# Nanobody design against a nuclear transport factor 2 family protein

Target, a nuclear transport factor 2 family protein from Gilvimarinus: MKHWCTAVVLWLVSALAMAQHSIQVQDQVAAYNLHDADKYASYFHDDIEVYNYPDTPVTSGKGALIATTSRTFAQHEPTSEILKVIELNDKVITLERASYKVKGTRQQMDVVKIYQFQGGLIRRMTFMN

Starting nanobody, numbered sequentially along the chain: QVQLVESGGGLVQTGDSLRLSCAASGRTDDVIFFGWFRQAPGKERELVAAISNDGKSPYYADFAKGRFTISRDNAKNMLYLRMSSLKPEDTAVYYCAAREDDYLVSLSAFYDYWGQGTQVTVSS

Co-folded model of the target and the binder:
């Protein structure tokens, strides 16, 4: 009885933990849409690496991420809508519809993002379009 | 806060090489990427190549791979685009640009600083 209940609880916790990365990505996008750079950055590892596909590094470290993201929020008032989510192991892949302001006019585009987790935080983020 | 001045454009023939230069000045420490864009008549501005501020991370549009080389001289605050095997379709105004964010490096909307451009014309 106790061993069977313990095994069921551990299985449910493991399944919830596997879905947790997708929820963290959704919450990170929500913070992005609020233009809350500190909250947004809280979903990332201190040693976050940002890439343009396949492996061109753009930003390294949480301090740089906060600084660049804050400038983007102020200048472009961006939003992102998740259209599709795929989770496999330590990775979450999204199709996102980005919207941003350029010279007073809103534009949009679709982008794929690849989020790679380490220790419950986003360690690597890659943009592909 | 960042000023960019292109030079090196001109009239060349198919198959020629040409090097474009961009002098950067002002507060360049916050720049994440410098880029070369081009715009042909009737077309939208498109990325040719971009490079990180430290000069170590180049990015190329597909049409530029194998023919064009972007480089940066940090000490002189210079950005270069060496173009080889030039074709008539490379005819455009070439712009130097700089950005301070980490979004898609190919997206011209996120480059905040632009030069006035230099004309490259490739005759057949």
């Amino acid at each position: 009885m106790k061993h069977w209940c313990t095994a069921v609880v551990l299985w449910l916790v493991s399944a919830l933990a596997m879905a947790q990365h997708s929820i963290q990505v959704q919450d990170q996008v929500a913070a992005y849409n609020l233009h809350d750079a500190d909250k947004y950055a809280s979903y990332f590892h201190d040693d976050i690496e940002v890439y343009n596909y396949p492996d061109t590094p753009v930003t390294s470290g949480k301090g740089a991420l906060i600084a660049t993201t804050s400038r983007t929020f102020a200048q472009h008032e961006p939003t992102s809508e998740i259209l599709k989510v795929i989770e496999l192991n330590d990775k979450v892949i999204t199709l996102e519809r980005a919207s941003y302001k350029v010279k007073g006019t809103r534009q949009q585009m679709d982008v794929v993002k690849i989020y790679q987790f380490q220790g419950g935080l986003i360690r690597r983020m890659t943009f592909m379009n | 806060q960042v000023q960019l001045v292109e030079s090196g454009g001109g009239l060349v023939q198919t198959g020629d090489s040409l090097r474009l230069s961009c002098a950067a000045s002002g507060r360049t420490d916050d720049v994440i990427f410098f880029g070369w864009f081009r715009q042909a008549p009737g077309k939208e501005r498109e990325l040719v190549a971009a490079i990180s501020n430290d000069g170590k991370s180049p990015y190329y549009a597909d049409f530029a791979k194998g023919r064009f080389t972007i480089s940066r001289d940090n000490a002189k605050n210079m950005l270069y685009l060496r173009m080889s095997s030039l074709k008539p379709e490379d005819t455009a105004v070439y712009y130097c640009a700089a950005r301070e964010d980490d979004y898609l490096v190919s997206l011209s909307a996120f480059y905040d600083y632009w030069g006035q451009g230099t004309q490259v014309t490739v005759s057949s």

All structures and binding effects described here were computed, not measured.

1. The first variant combined F33I in CDR1 with V105N in CDR3. Phe33 had rested on target Thr56 and Val58, while Val105 lay against target Asn52 and made a backbone hydrogen bond to it. The variant was far inferior to the starting sequence by the score. It could not be placed reliably on the target, possibly because both mutations reduced nonpolar contact with the target's strands.

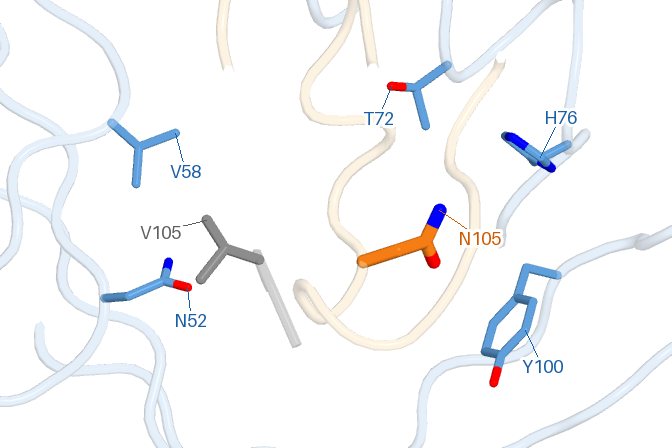
V105N overlaid on the parent pose near target Asn52 and Val58, with the old side chain gray, the new one orange and target residues blue. Throughout, dashed lines are the polar contacts of just the one model drawn; the discussion ignores those that don't recur across predictions.

2. D102E and Y103F changed neighboring CDR3 residues. Asp102 had touched target Val58, Thr59 and Thr68, hydrogen bonding to Thr59, and Tyr103 had met target Phe127. This was a much better predicted binder and became the parent sequence. Glu102 contacted target Val50 and Val58 and hydrogen bonded to Thr68 and Thr69, while Phe103 touched target Val111 and Phe127. The longer acid may have reached the helix more easily, and removing the hydroxyl may have suited the ring's nonpolar surroundings. Neither change was tested alone.

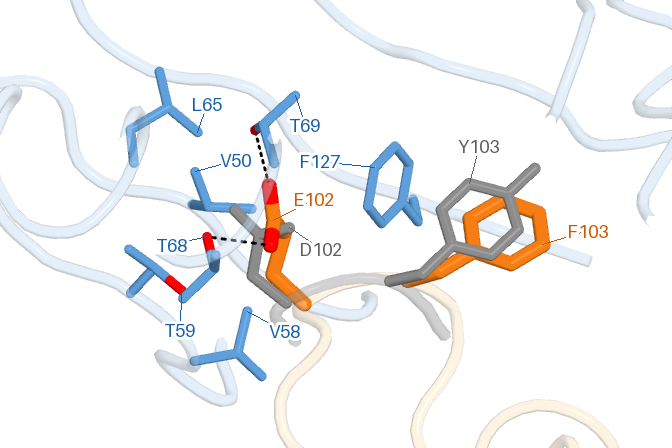
D102E and Y103F with target Val50, Val58, Thr59, Thr68, Thr69 and Phe127.

3. D101T and L104I came next, also in CDR3. Asp101 had only grazed target Thr72, whereas Leu104 had covered target Met109, Val111, Phe127 and Asn129. The variant was superior by the score, and both mutations were kept. Thr101 settled against Arg71 and Thr72 on the target helix, and Ile104 retained all its partners but Val111. New backbone hydrogen bonds joined Glu102 to target Thr72 and Phe103 to target Asn52, suggesting that the β-branched residues helped the loop fit.

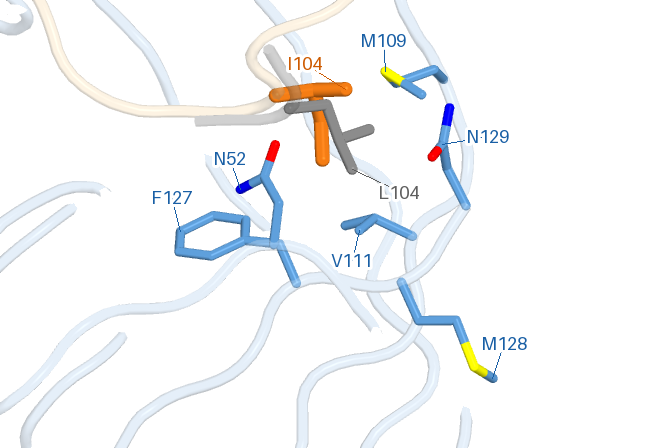
L104I with target Met109, Val111, Phe127 and Asn129.

4. I104E was paired with S106Y. Ile104 had sat on target Met109, Phe127 and Asn129, the last of which Ser106 brushed. A much poorer predicted binder resulted. Tyr106 hydrogen bonded to target Asn129, but Glu104 kept only target Phe127. Placing a charge on this largely hydrophobic patch probably cost more than the new bond returned.

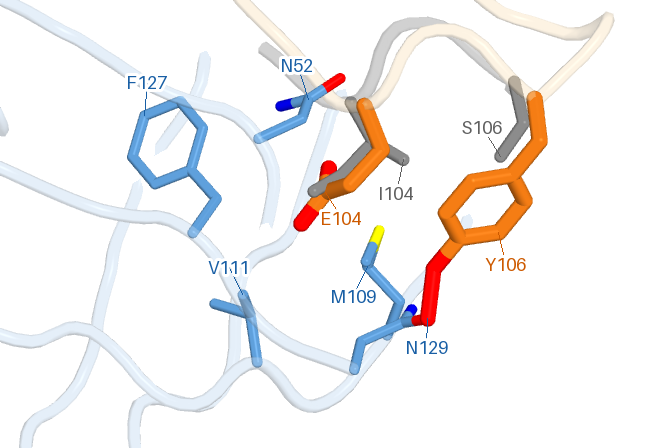
I104E and S106Y with target Met109, Phe127 and Asn129.

5. F33M and F103S replaced two aromatic residues. Phe33 had lain on target Thr56 and Val58, and Phe103 on target Tyr100, Met109 and Phe127, with a backbone hydrogen bond to Asn52. By the score, the variant was far inferior to the parent sequence. No dependable binding mode emerged, plausibly because neither flexible methionine nor small, polar serine could reproduce a ring's packing.

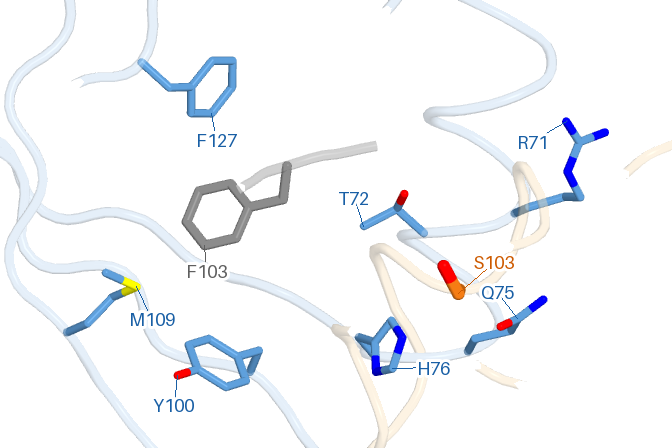
F103S overlaid on the parent pose, with target Tyr100, Met109 and Phe127.

6. P58E in CDR2 accompanied L107Q in CDR3. Pro58 had been in marginal contact with target Thr56, and Leu107 had leaned on target Tyr100. The pair gave a much poorer predicted binder. Glu58 remained peripheral, Gln107 lay against target Met109, and Phe103 lost its backbone bond to target Asn52. Losing either proline's rigidity or leucine's hydrophobic surface could have unsettled the loops.

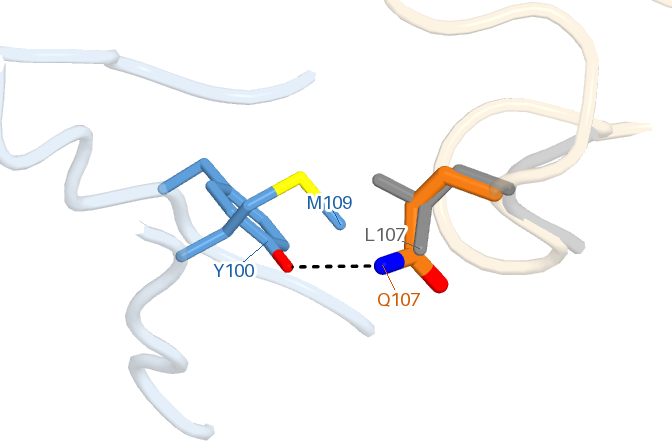
L107Q with target Tyr100 and Met109.

7. This variant carried I104P and L107Y. Ile104 had contacted target Met109, Phe127 and Asn129, and Leu107 target Tyr100. It proved far inferior by the score. Pro104 kept the same partners and Tyr107 met target Met109, but Phe103 left target Phe127 for Tyr32, Thr72 and Pro78 and lost its bond to Asn52. Proline's restricted backbone may have displaced the neighboring ring, although the bulkier tyrosine could also have contributed.

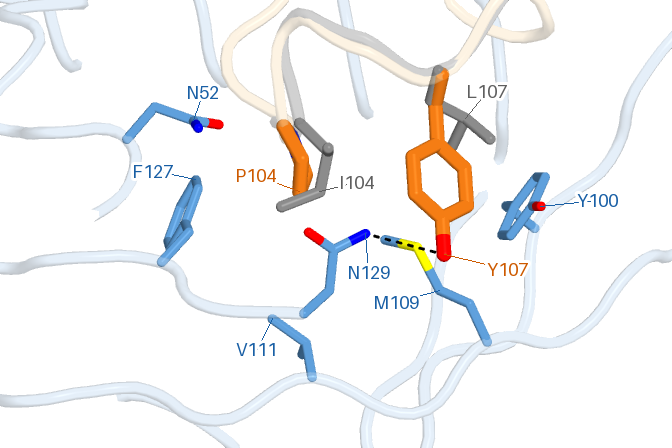
I104P and L107Y with target Tyr100, Met109, Phe127 and Asn129.

8. F33M was combined with E102T. Phe33 had covered target Thr56 and Val58. Glu102 had touched target Val50 and hydrogen bonded to Thr68 and Thr69, with a backbone bond to Thr72. The variant was a much poorer predicted binder. Its placement was too uncertain to assign contacts, so the missing ring and the branching at position 102 were both possible causes.

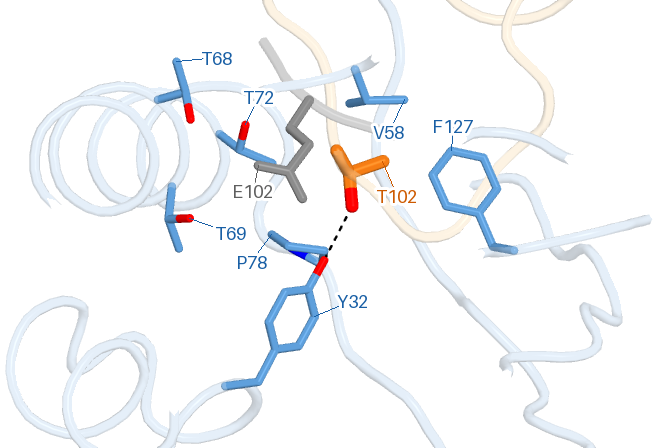
E102T with target Val58, Thr68, Thr69 and Thr72.

9. F33I and F103S were introduced together. Phe33 had packed against target Thr56 and Val58, and Phe103 against target Tyr100, Met109 and Phe127, besides its backbone bond to Asn52. The score marked this variant as far inferior. It had no reliable modelled pose. Isoleucine, like methionine, apparently could not sustain the interface with both rings gone.

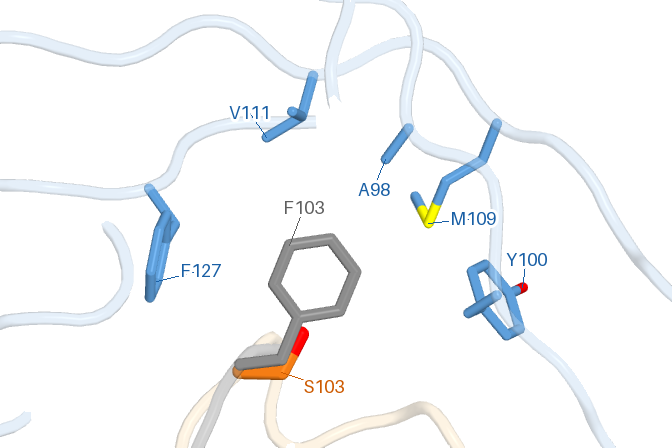
F103S with target Tyr100, Met109, Val111 and Phe127.

10. I32R in CDR1 came with D112F in CDR3. Ile32 had rested on target Thr68, and Asp112 had skimmed target Gln75 and His76. The result was a much poorer predicted binder. Arg32 still touched target Thr68 and hydrogen bonded to the backbone of target Val58, while Phe112 hardly reached Gln75. Further contacts formed elsewhere, so the contacts did not explain the decline.

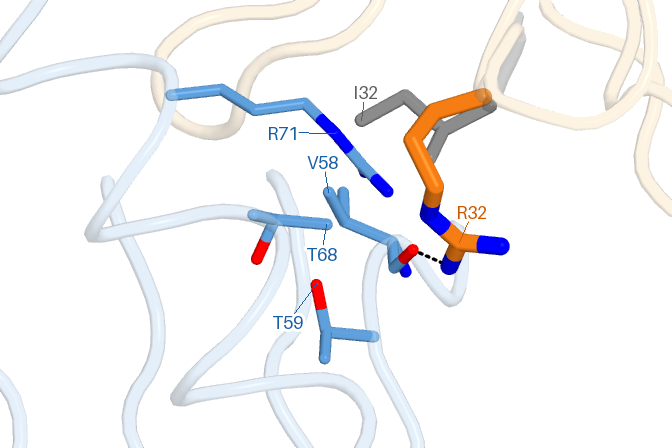
I32R with target Val58, Thr59, Thr68 and Arg71.

11. F33M was next paired with D112H. Phe33 had sat on target Thr56 and Val58, with Asp112 at the fringe of target Gln75 and His76. This variant was inferior by the score. His112 packed against and hydrogen bonded to target Gln75, but Met33 only grazed target Pro57, and binder Asp30 lost its salt bridge to target Arg71. The losses in CDR1 probably outweighed the histidine's contribution.

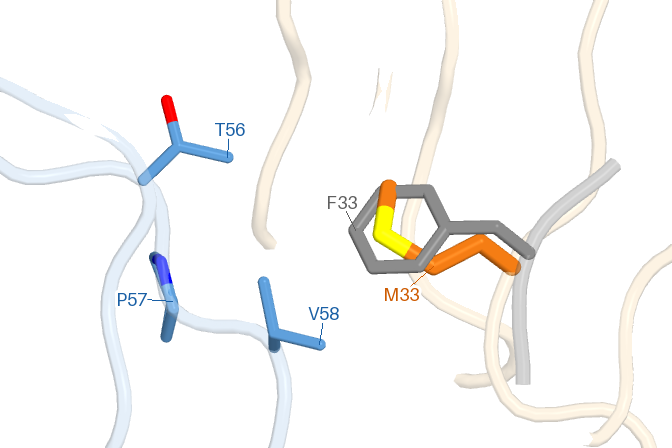
F33M with target Thr56, Pro57 and Val58.

12. I104G and V105I altered the middle of CDR3. Ile104 had touched target Met109, Phe127 and Asn129, and Val105 had held target Asn52 through packing and a backbone bond. Together the mutations made a much poorer predicted binder. Gly104 scarcely met the target, and Ile105 touched target Asn52 and Thr56 without the bond. Backbone bonds to target Arg71 and Thr72 also disappeared. Glycine likely removed a hydrophobic anchor and loosened the loop.

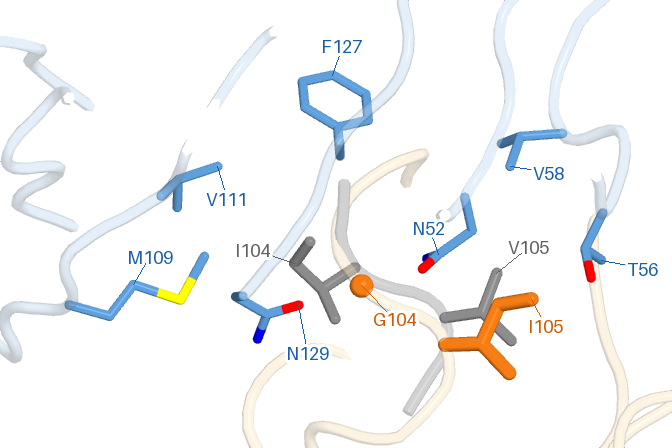
I104G and V105I with target Asn52, Thr56, Met109, Phe127 and Asn129.

13. R99I was combined with V105I. Arg99 in CDR3 had no persistent target contact, while Val105 had its packing and backbone bond at target Asn52. The variant was superior by the score and became the parent sequence. Ile99 also lacked a steady contact, whereas Ile105 kept the bond and reached target Val58. Thr101 gained a backbone bond to target Thr72 and a hydrogen bond to His76. Added nonpolar bulk at 105, an indirect effect of 99 on loop shape, or both may have helped.

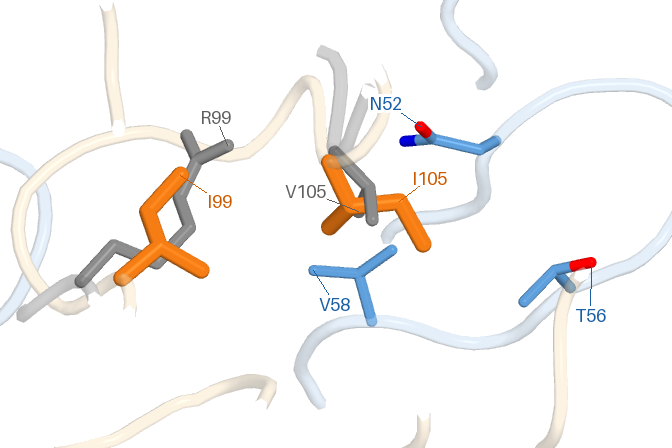
V105I and R99I with target Asn52, Thr56 and Val58.

14. F33I and S106T followed. Phe33 had still lain on target Thr56 and Val58, and Ser106 had lightly touched target Asn129. Against the new parent sequence, this was a much poorer predicted binder. Thr106 hydrogen bonded to target Asn129, but Ile33 only brushed target Val58, and Ile105 moved from Val58 to Asn52. Isoleucine at 33 seemed too short to replace the ring.

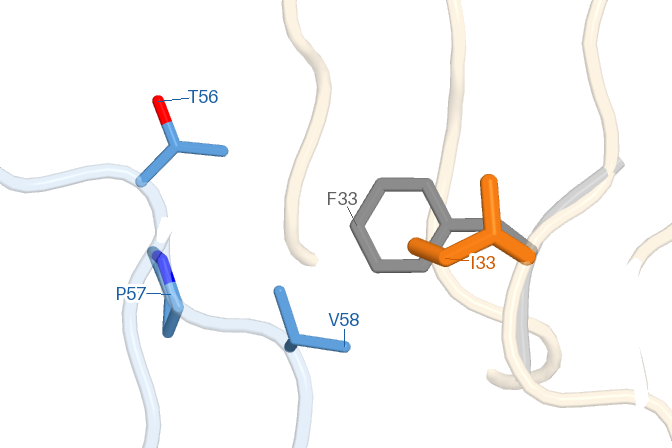
F33I with target Thr56, Pro57 and Val58.

15. Y59W in CDR2 was tested with E102G. Tyr59 had contacted target Thr56, and Glu102 by now rested on target Thr72. The variant was about level by the score, and the parent sequence was retained. Trp59 stayed on target Thr56, Gly102 made a backbone bond to target Thr72, and Thr101 gained packing on target Thr72 and His76. The glutamate side chain appeared dispensable in this background, unless tryptophan offset its loss.

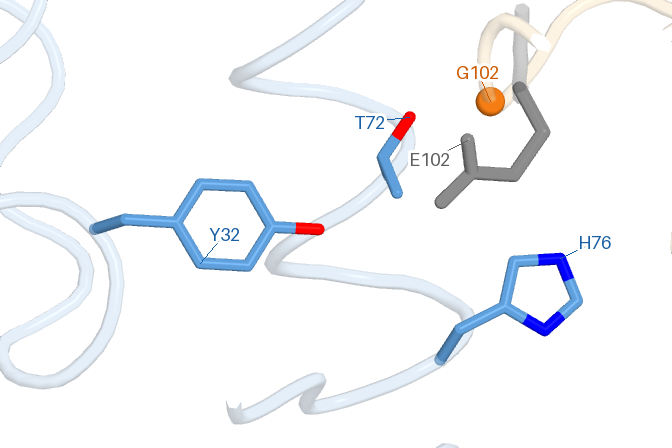
E102G with target Tyr32, Thr72 and His76.

16. F103L was paired with A109G. Phe103 had nestled among target Val50, Val58, Thr59, Leu65, Thr68 and Phe127, with its backbone bond to Asn52, and Ala109 had touched target Val102. By the score, the variant was far inferior. The nanobody shifted, Leu103 kept only target Phe127, and Gly109 made no lasting contact. Leucine probably could not fill the ring's space, though glycine may also have loosened the loop.

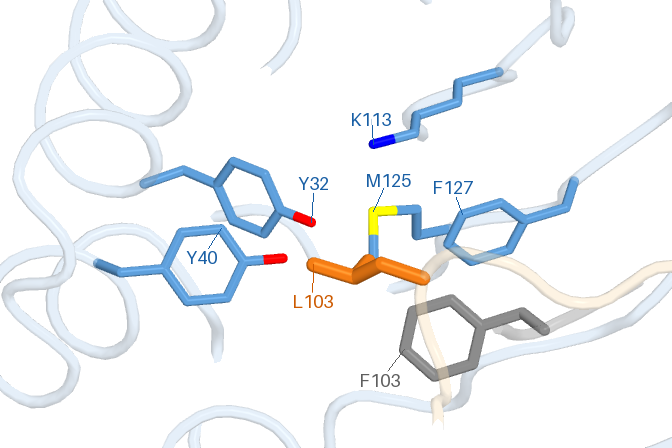
F103L with the parent overlaid on the variant's pose, near target Tyr32, Tyr40, Met125 and Phe127.

Variant 13 was the best design overall, carrying R99I, D101T, D102E, Y103F, L104I and V105I. It was a much better predicted binder than the starting nanobody, and its interface was modelled with confidence.

Final sequence: QVQLVESGGGLVQTGDSLRLSCAASGRTDDVIFFGWFRQAPGKERELVAAISNDGKSPYYADFAKGRFTISRDNAKNMLYLRMSSLKPEDTAVYYCAAIETEFIISLSAFYDYWGQGTQVTVSS

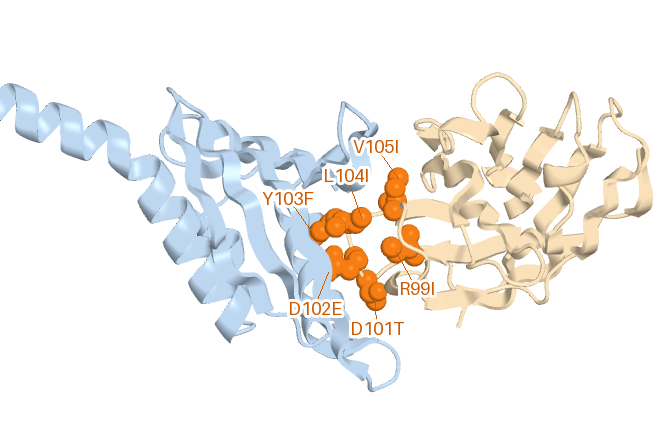
The final complex, with the target pale blue, the binder pale orange and side chains that differ from the start as orange spheres.

The predictions favored a hydrophobic CDR3 center held by backbone hydrogen bonds to target Asn52, Arg71 and Thr72. Because mutations came in pairs, each positional preference remained an inference. The favored binder had Phe103 between the target's strands and helix, Ile104 on target Met109 and Phe127, and a branched nonpolar residue at 105. Small, polar Thr101 suited the helix, while position 102 appeared more tolerant. In CDR1, the preferred arrangement put Phe33 on target Thr56 and Val58, nonpolar Ile32 beside it, and acidic Asp30 against target Arg71.

The predictions disfavored every variant that replaced Phe33 or Phe103 with a nonaromatic residue, put glutamate, proline or glycine at 104, or exchanged Leu107 for glutamine or tyrosine. Extra hydrogen bonds to target Asn129 or Gln75 did not make up for lost hydrophobic packing.